The target is an Activator of Hsp90 ATPase homologue 1/2-like C-terminal domain-containing protein from unclassified Gemmatimonadota.

Target sequence: MSTRAESDVLVVRRLLPVPRQRVFAAWLDPESLARWMCPGQMTRATAEVDARVGGKFLIVMHHGDLSHEHRGEYLVIEPPSLLSFTWISAATDHQPTVVTVELQERGGGTELTLTHQRLPRARIGAHRSGWTDIVRKLEVELTASK

Starting antibody Fv, heavy (HC) and light (LC) chains each numbered sequentially: VH: QVQLVQSGAEVKKPGSSVKVSCKASGGTVNNFAISWVRQAPGQGLEWMGWIRPLRGWINYAQKFQGRVIITADESSNTAYMELNSLKSEDTAVYYCAKGLRITSGGVTYNLYAIFDIWGQGTMVTVSS VL: DIVLTQTPLSLPVSLGDQASISCRSSQSLLYGIGNTYLHWYLQKPGQSPKLLIYKVSNRFSGVPDRFSGSGSGTDFTLKISRVEAEDLGVYFCSQNSLTQPATFGAGTKLELK

Structure prediction before any mutation:
């Protein structure tokens, strides 16, 4: 068992108690992204989005005066179940990586599976922590319906 | 205060091209999202496409893909729309329009398809 | 492609009347938490359109409070509590759902009787 041919792939999964349509929309709405697309103690994001296949986005995550730019291009937009886009930042060594978000119905809720491919091996741990926290914030955003 | 001033009316023959200019003042076109919207006589408004010059982003409505070219020139503070292979049904007033930017709760949103400032319009007539 | 249907196409009024204009979307515009991208413009004769209301109910800067917008899903309304002469013209609704091209209603002409 000495062969390691499979590329490094990050997977984050979460069950969300809302319909797929709401989860899907939150990934494309710049005002929504600004509220939840930032991990940990980052207090806000800003987002510019051209939500079409071949369209681009810029998400800047802010913590005080520090900012972290994340940009990419939408590869697949298939509401309400499939979204895929490139993800480029300093944390990807400015190389395009690929994020795929799959949404499956589960008993009135949604099983979200995020797959992040082409990440540098050294960056997988930080991205797993970041995406896990971001997807947790997404649940808070979607369930704070008041 | 931002203003958008467009080039003058044009009369064109079928099969030719037109290039309409949209000069910004009171702000820099590079920082805007500029859309082109047309209005045929007695008809409604039709979105044609959009440019975000600072980001180098361009988006064309499917109907105009392959016939429209939208550009911006930072040095002249001007956006342009060129429509090729003109037909009589392209007769319309062509508007440039700036997308709304809002700040709420310390967050700035670019709402590119909500138009807060419009140019005065450019009549393009295509006739045989 | 999302079609916006406005009613009425022509609305004769007297100054001081309340006016109400409907915009119906061919698909629900309900999406995400609290975000519905449905907007209203006024085009006065010989002028460019001007933004009145964005995202259903937000008045744009400088728009008088006699204008209000409401609605959700597929059914939206613009109201003018007391029509003034400067309010005459053609009102357009528009939408820009995230994955669809921006579209406009055909317009409602607000005119004196």
């Amino acid at each position: 068992m000495s062969t390691r041919a499979e590329s490094d792939v990050l997977v984050v999964r979460r069950l969300l108690p809302v319909p797929r349509q709401r989860v899907f929309a939150a990934w494309l709405d710049p005002e929504s992204l600004a509220r939840w697309m930032c991990p940990g103690q980052m207090t806000r994001a800003t987002a510019e989005v051209d939500a079409r296949v071949g369209g681009k986005f810029l998400i800047v995550m802010h913590h005080g005066d520090l900012s972290h730019e994340h940009r990419g291009e939408y590869l697949v937009i298939e509401p309400p179940s499939l979204l895929s886009f490139t993800w480029i930042s300093a944390a990807t060594d400015h190389q395009p990586t690929v994020v795929t978000v799959e949404l499956q119905e589960r008993g009135g809720g949604t099983e979200l599976t995020l797959t992040h491919q082409r990440l540098p091996r050294a960056r997988i741990g930080a991205h797993r922590s970041g995406w896990t926290d971001i997807v947790r914030k997404l649940e808070v955003e979607l369930t704070a319906s008041k | 205060q931002v203003q958008l001033v467009q080039s003058g009316a044009e009369v064109k023959k079928p099969g030719s091209s037109v290039k309409v200019s949209c000069k910004a003042s009171g702000g820099t076109v590079n920082n805007f999202a500029i859309s082109w919207v047309r209005q045929a006589p007695g008809q409604g408004l039709e979105w044609m496409g959009w440019i975000r010059p600072l980001r180098g982003w361009i988006n064309y409505a499917q109907k105009f893909q392959g016939r429209v070219i939208i550009t911006a020139d930072e040095s002249s503070n001007t956006a342009y729309m060129e429509l090729n292979s003109l037909k009589s049904e392209d007769t319309a007033v062509y508007y440039c329009a700036k997308g709304l930017r809002i700040t709420s709760g310390g967050v700035t949103y670019n709402l590119y398809a909500i138009f807060d400032i419009w140019g005065q319009g450019t009549m393009v007539t295509v006739s045989s | 492609d999302i079609v916006l249907t406005q009613t009425p196409l022509s609305l004769p009024v007297s100054l001081g009347d309340q006016a109400s204009i409907s915009c119906r979307s061919s698909q629900s515009l309900l999406y995400g938490i609290g975000n519905t991208y449905l907007h209203w413009y006024l085009q006065k004769p010989g002028q460019s359109p001007k933004l009145l209301i964005y995202k259903v109910s937000n008045r744009f800067s400088g728009v008088p409070d006699r204008f209000s917008g409401s609605g959700s899903g597929t059914d939206f309304t613009l109201k003018i509590s007391r029509v003034e002469a400067e309010d005459l013209g053609v009102y357009f609704c528009s939408q820009n759902s995230l994955t669809q091209p921006a579209t406009f209603g055909a317009g409602t002409k607000l005119e004196l009787k």

All structures and outcomes here are computed predictions, not laboratory measurements.

Trial 1 makes two CDR-L1 changes, LC Tyr31Phe and LC Tyr37Phe, and predicted binding suffers greatly. In the starting design, LC Tyr31 rests against target Ala25 and LC Tyr37 hydrogen-bonds to target Asp29. Phenylalanine keeps each ring but lacks the hydroxyl needed for such a bond. The variant cannot be placed reliably on the target, and the starting design remains the parent.

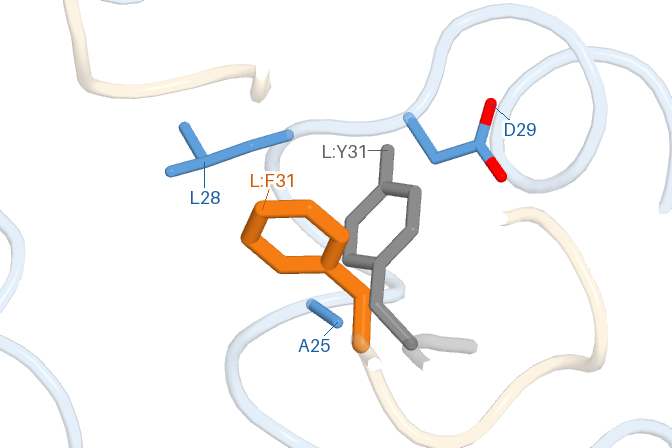
LC Tyr31Phe near target Ala25, Leu28 and Asp29, with the old side chain gray, the new one orange and target residues blue. In every panel, a dashed line is a polar contact in that particular model; the text goes by what most predictions agree on, which may be fewer bonds.

Trial 2 pairs HC Leu111Tyr with LC Tyr31Phe, and modelled binding improves. In CDR-H3, HC Leu111 has no stable contact, whereas tyrosine lies against target Glu31 and hydrogen-bonds to it. LC Phe31 keeps the contact with target Ala25. The new bond plausibly explains the gain, although neither change is tested alone, and the result points to LC Tyr37Phe as the likelier problem in trial 1. This variant becomes the parent.

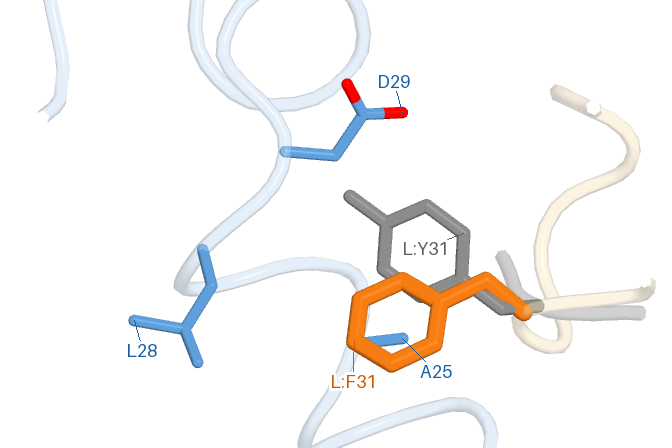
LC Tyr31Phe beside target Ala25, Leu28 and Asp29.

Trial 3 introduces LC Gly32Ser and LC Gly34Ser, which do essentially nothing to predicted binding. The glycines only graze target Arg22 and Lys146, respectively. LC Ser32 makes no lasting contact, and LC Ser34 just brushes target Asp29 and Arg35. LC Phe31 trades target Ala25 for Phe24 and Pro79, while LC Ile33 settles against target Arg22. CDR-L1 appears to rearrange without net benefit, and the parent is retained.

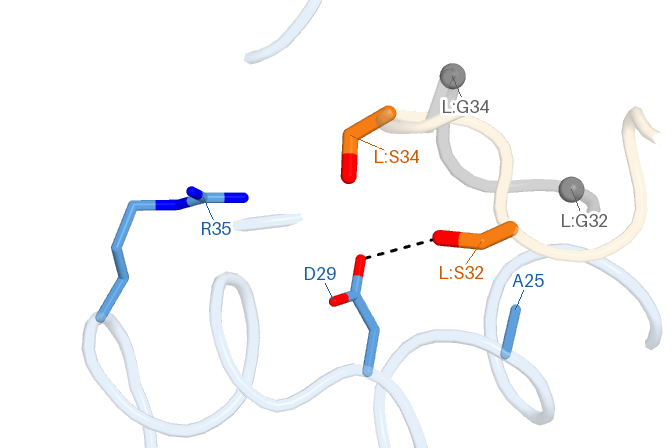
LC Gly32Ser and Gly34Ser near target Ala25, Asp29 and Arg35, with the old binder overlaid on the new pose.

With HC Tyr111His and LC Lys55Leu in trial 4, computed binding suffers badly. Both parent residues engage target Glu31. The shorter histidine hardly reaches it, and leucine in CDR-L2 gives up the lysine's salt bridge. LC Asn35 also loses its hydrogen bond to target Asp29. Stripping two polar partners from one carboxylate is the probable cause, and both changes are dropped.

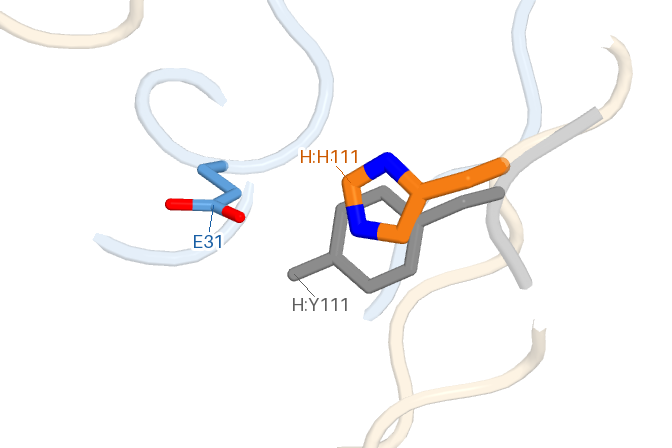
HC Tyr111His beside target Glu31.

In trial 5, modelled binding with LC Ile33Val and LC Tyr37His worsens. Isoleucine makes only glancing contacts in this parent, while valine sits against target Glu141 and Leu142. LC His37, however, loses the tyrosine's hydrogen bond to target Asp29 and finds no substitute. As in trial 1, this suggests that the long reach of the tyrosine hydroxyl matters. The parent stands.

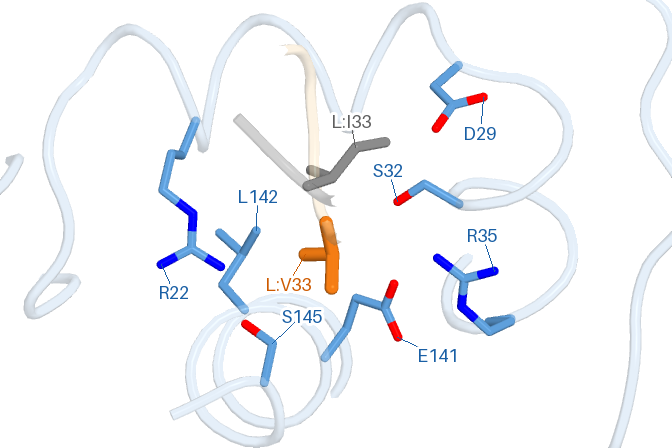
LC Ile33Val among target Arg22, Asp29, Ser32, Arg35, Glu141, Leu142 and Ser145.

Trial 6 combines HC Arg52His and LC Gly32Glu, which sharply reduce predicted binding. HC Arg52 in CDR-H2 forms a salt bridge with target Glu48, and LC Gly32 skims target Arg22. Histidine is shorter and mostly neutral, while glutamate adds bulk and charge where there was no side chain. Either could be responsible, as no dependable complex emerges to inspect. Neither is kept.

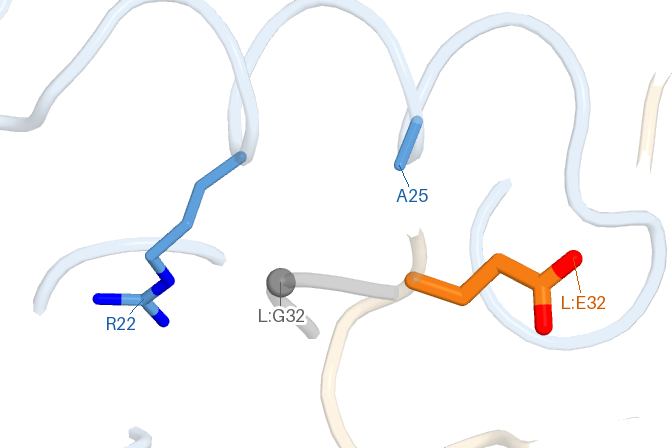
LC Gly32Glu near target Arg22 and Ala25.

Trial 7 alters CDR-L3 with LC Asn96Ser and LC Leu98Ile, and computed binding improves. Neither residue at LC 96 holds a target contact. At LC 98, leucine lies against target Leu28 and Asp29, whereas the branched isoleucine meets Pro30. New contacts also join HC Tyr109 to target Ala34 and HC Asn110 to target Glu48, and LC Asn35 hydrogen-bonds to target Ser32. The benefit may come from better overall seating. Both changes enter the parent.

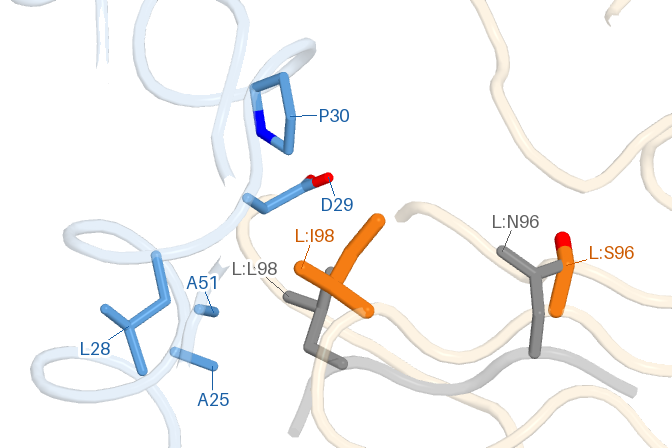
LC Leu98Ile and Asn96Ser with target Ala25, Leu28, Asp29, Pro30 and Ala51.

In trial 8, predicted binding with HC Val107Ala and HC Tyr109Val worsens. Both shrink CDR-H3 side chains. Alanine loses the valine's packing against target Arg44 and Thr46, and HC Val109 contacts target Glu31 in place of Ala34. HC Arg55 and LC Ile98 gain contacts, but LC Ile33 loses its hold on target Ala26 and Ser32. The smaller residues probably fill the interface less well, and the parent is unchanged.

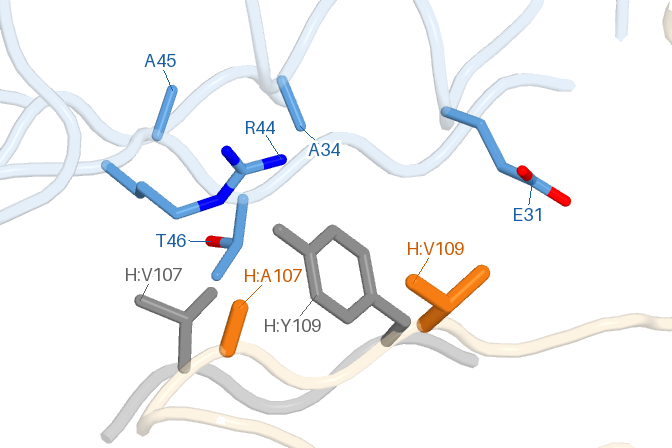
HC Tyr109Val and Val107Ala with target Glu31, Ala34, Arg44, Ala45 and Thr46.

Trial 9 tests LC Lys55Arg and LC Thr99Phe, which greatly reduce modelled binding. Arginine preserves the salt bridge to target Glu31. LC Thr99 scarcely meets target Leu28 and Ala51, whereas phenylalanine nestles against Phe24, Leu28 and Ile77. These contacts look favorable and do not explain the result. The larger side chains may displace the binder, since HC Val107, HC Tyr111 and LC Phe31 lose packing against target Thr46, Glu31 and Leu28, respectively. Both changes are discarded.

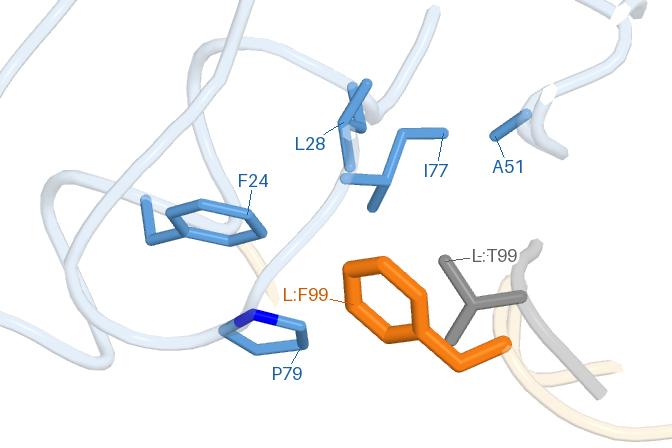
LC Thr99Phe among target Phe24, Leu28, Ala51, Ile77 and Pro79.

With HC Gly105His and LC Lys55Tyr in trial 10, predicted binding suffers severely. Histidine loses the glycine's faint contact with target Arg44, and tyrosine replaces the salt bridge to target Glu31 with a hydrogen bond. HC Asn59 and LC Asn35 gain hydrogen bonds, but HC Tyr111 no longer lies against target Glu31, and LC Ile33 leaves target Ala26 and Ser32. Since arginine also fares poorly at LC 55, lysine's size may matter alongside its charge, though no replacement is tested alone. The parent stays.

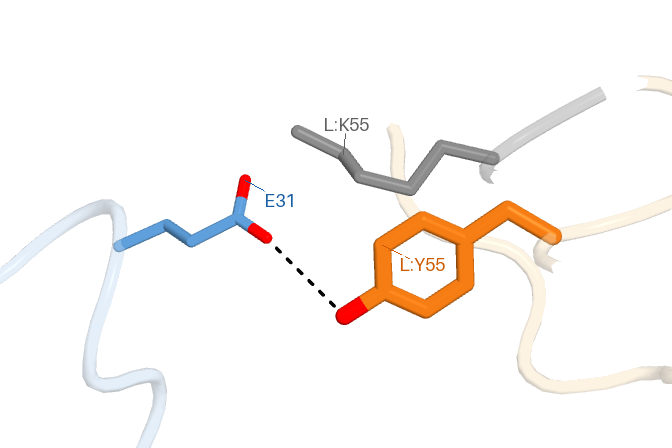
LC Lys55Tyr beside target Glu31.

In trial 11, computed binding with HC Trp57Asn and LC Ile33Met worsens greatly. The CDR-H2 tryptophan covers target Glu48, Val49, Lys56, Phe57 and Leu58, a strand surface too broad for asparagine. LC Ile33 contacts target Ala26, Ser32, Trp36 and Glu141 and makes a backbone hydrogen bond to Ser32, a fit that flexible methionine may not reproduce. The variant has no trustworthy bound structure and is set aside.

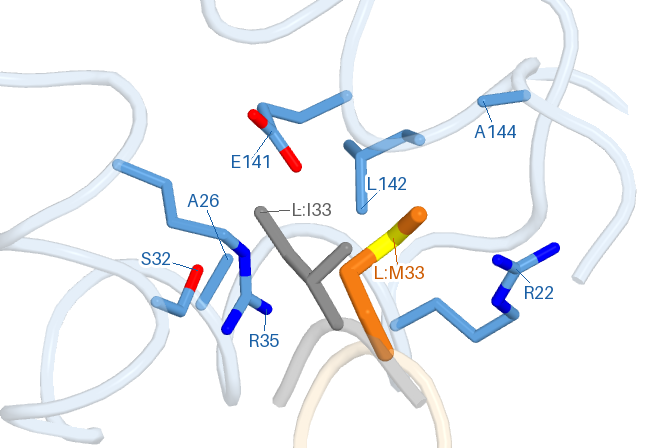
LC Ile33Met among target Arg22, Ala26, Ser32, Arg35, Glu141, Leu142 and Ala144.

Trial 12 introduces HC Arg52Tyr and LC Gly32Arg, which steeply reduce predicted binding. Tyrosine contacts and hydrogen-bonds to target Glu48 but cannot form a salt bridge. LC Arg32 loses the glycine's light contacts around target Ala25 and Ala26, while HC Val107 and Tyr109 lose packing against target Arg44, Thr46 and Ala34. Like trial 6, this removes the charge at HC 52 and enlarges LC 32, so the two effects remain inseparable. The parent is kept.

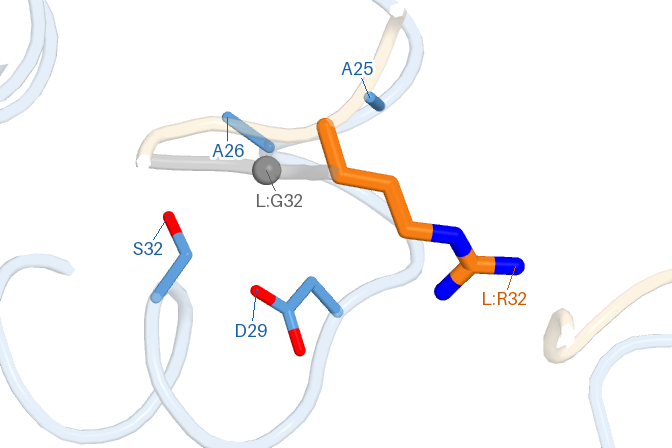
LC Gly32Arg near target Ala25, Ala26, Asp29 and Ser32.

With HC Thr28Ser and LC Ile98Pro in trial 13, modelled binding improves. HC 28, in CDR-H1, has no stable target contact before or after. Proline retains the isoleucine's contact with target Pro30 and adds Asp29, and neighboring LC Thr99 now rests against target Leu28, although LC Tyr37 loses a hydrogen bond to target Glu31. Proline may hold CDR-L3 in a complementary shape, but its effect is not isolated. This variant becomes the parent.

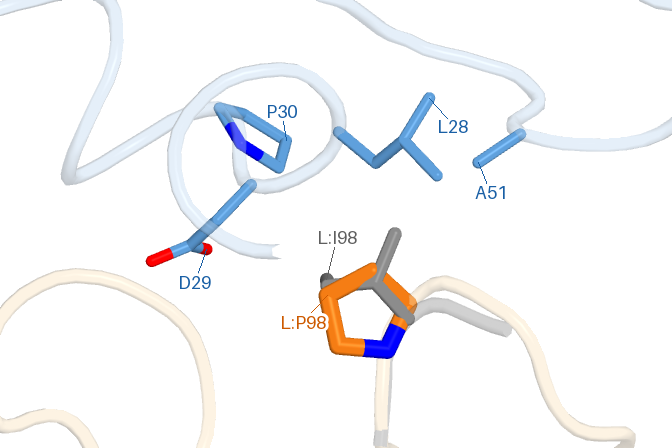
LC Ile98Pro beside target Leu28, Asp29, Pro30 and Ala51.

In trial 14, predicted binding with HC Trp57Gln and LC Tyr37Asn worsens drastically. The changes remove the indole spanning target Glu48, Val49 and Lys56 to Leu58, and the tyrosine that contacts and hydrogen-bonds to target Asp29. No reliable binding arrangement is found. Consistent with earlier trials at both positions, small polar side chains seem poor substitutes for these rings. Neither change is adopted.

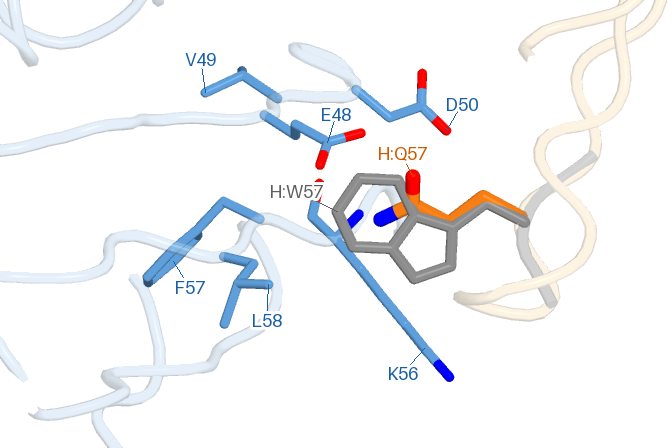
HC Trp57Gln with target Glu48, Val49, Asp50, Lys56, Phe57 and Leu58, the variant overlaid on the earlier design's pose.

The best design is the trial 13 variant, carrying HC Thr28Ser, HC Leu111Tyr, LC Tyr31Phe, LC Asn96Ser and LC Leu98Pro. It is predicted to bind far better than the starting design, with a confidently modelled interface.

Final sequence: VH: QVQLVQSGAEVKKPGSSVKVSCKASGGSVNNFAISWVRQAPGQGLEWMGWIRPLRGWINYAQKFQGRVIITADESSNTAYMELNSLKSEDTAVYYCAKGLRITSGGVTYNYYAIFDIWGQGTMVTVSS VL: DIVLTQTPLSLPVSLGDQASISCRSSQSLLFGIGNTYLHWYLQKPGQSPKLLIYKVSNRFSGVPDRFSGSGSGTDFTLKISRVEAEDLGVYFCSQSSPTQPATFGAGTKLELK

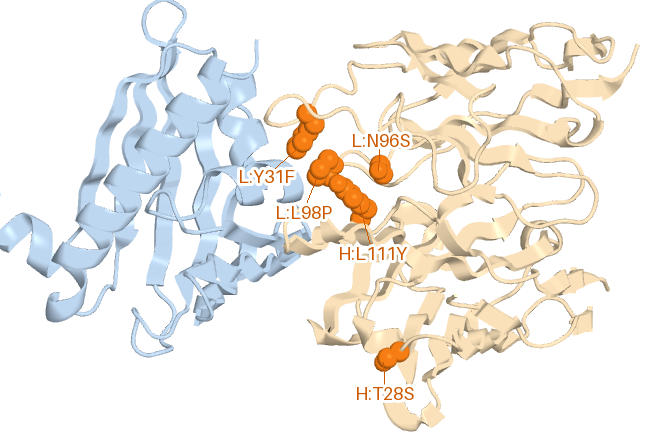
The whole final complex, with the target pale blue, the binder pale orange and side chains that differ from the start as orange spheres.

The predictions favor a binder that pairs the target's carboxylates with well-fitted polar partners. Target Asp29 takes hydrogen bonds from LC Tyr37 and Asn35, and target Glu31 takes a salt bridge from LC Lys55 and a hydrogen bond from HC Tyr111. On the strands, target Glu48 pairs with HC Arg52, Arg55 and Tyr112, and target Asp50 with HC Asn59.

Around these bonds, the models favor a broad aromatic at HC 57, enough bulk at HC 107 and 109, and nonpolar residues against the target's helical surface: phenylalanine at LC 31, isoleucine at LC 33 and proline at LC 98. Because all changes come in pairs, individual preferences remain inferences. The changes to avoid, on these predictions, are replacing LC Tyr37, LC Lys55 or HC Arg52, shrinking HC Trp57, placing a large charged residue at LC 32, and adding bulk that wins local contacts at the expense of those elsewhere.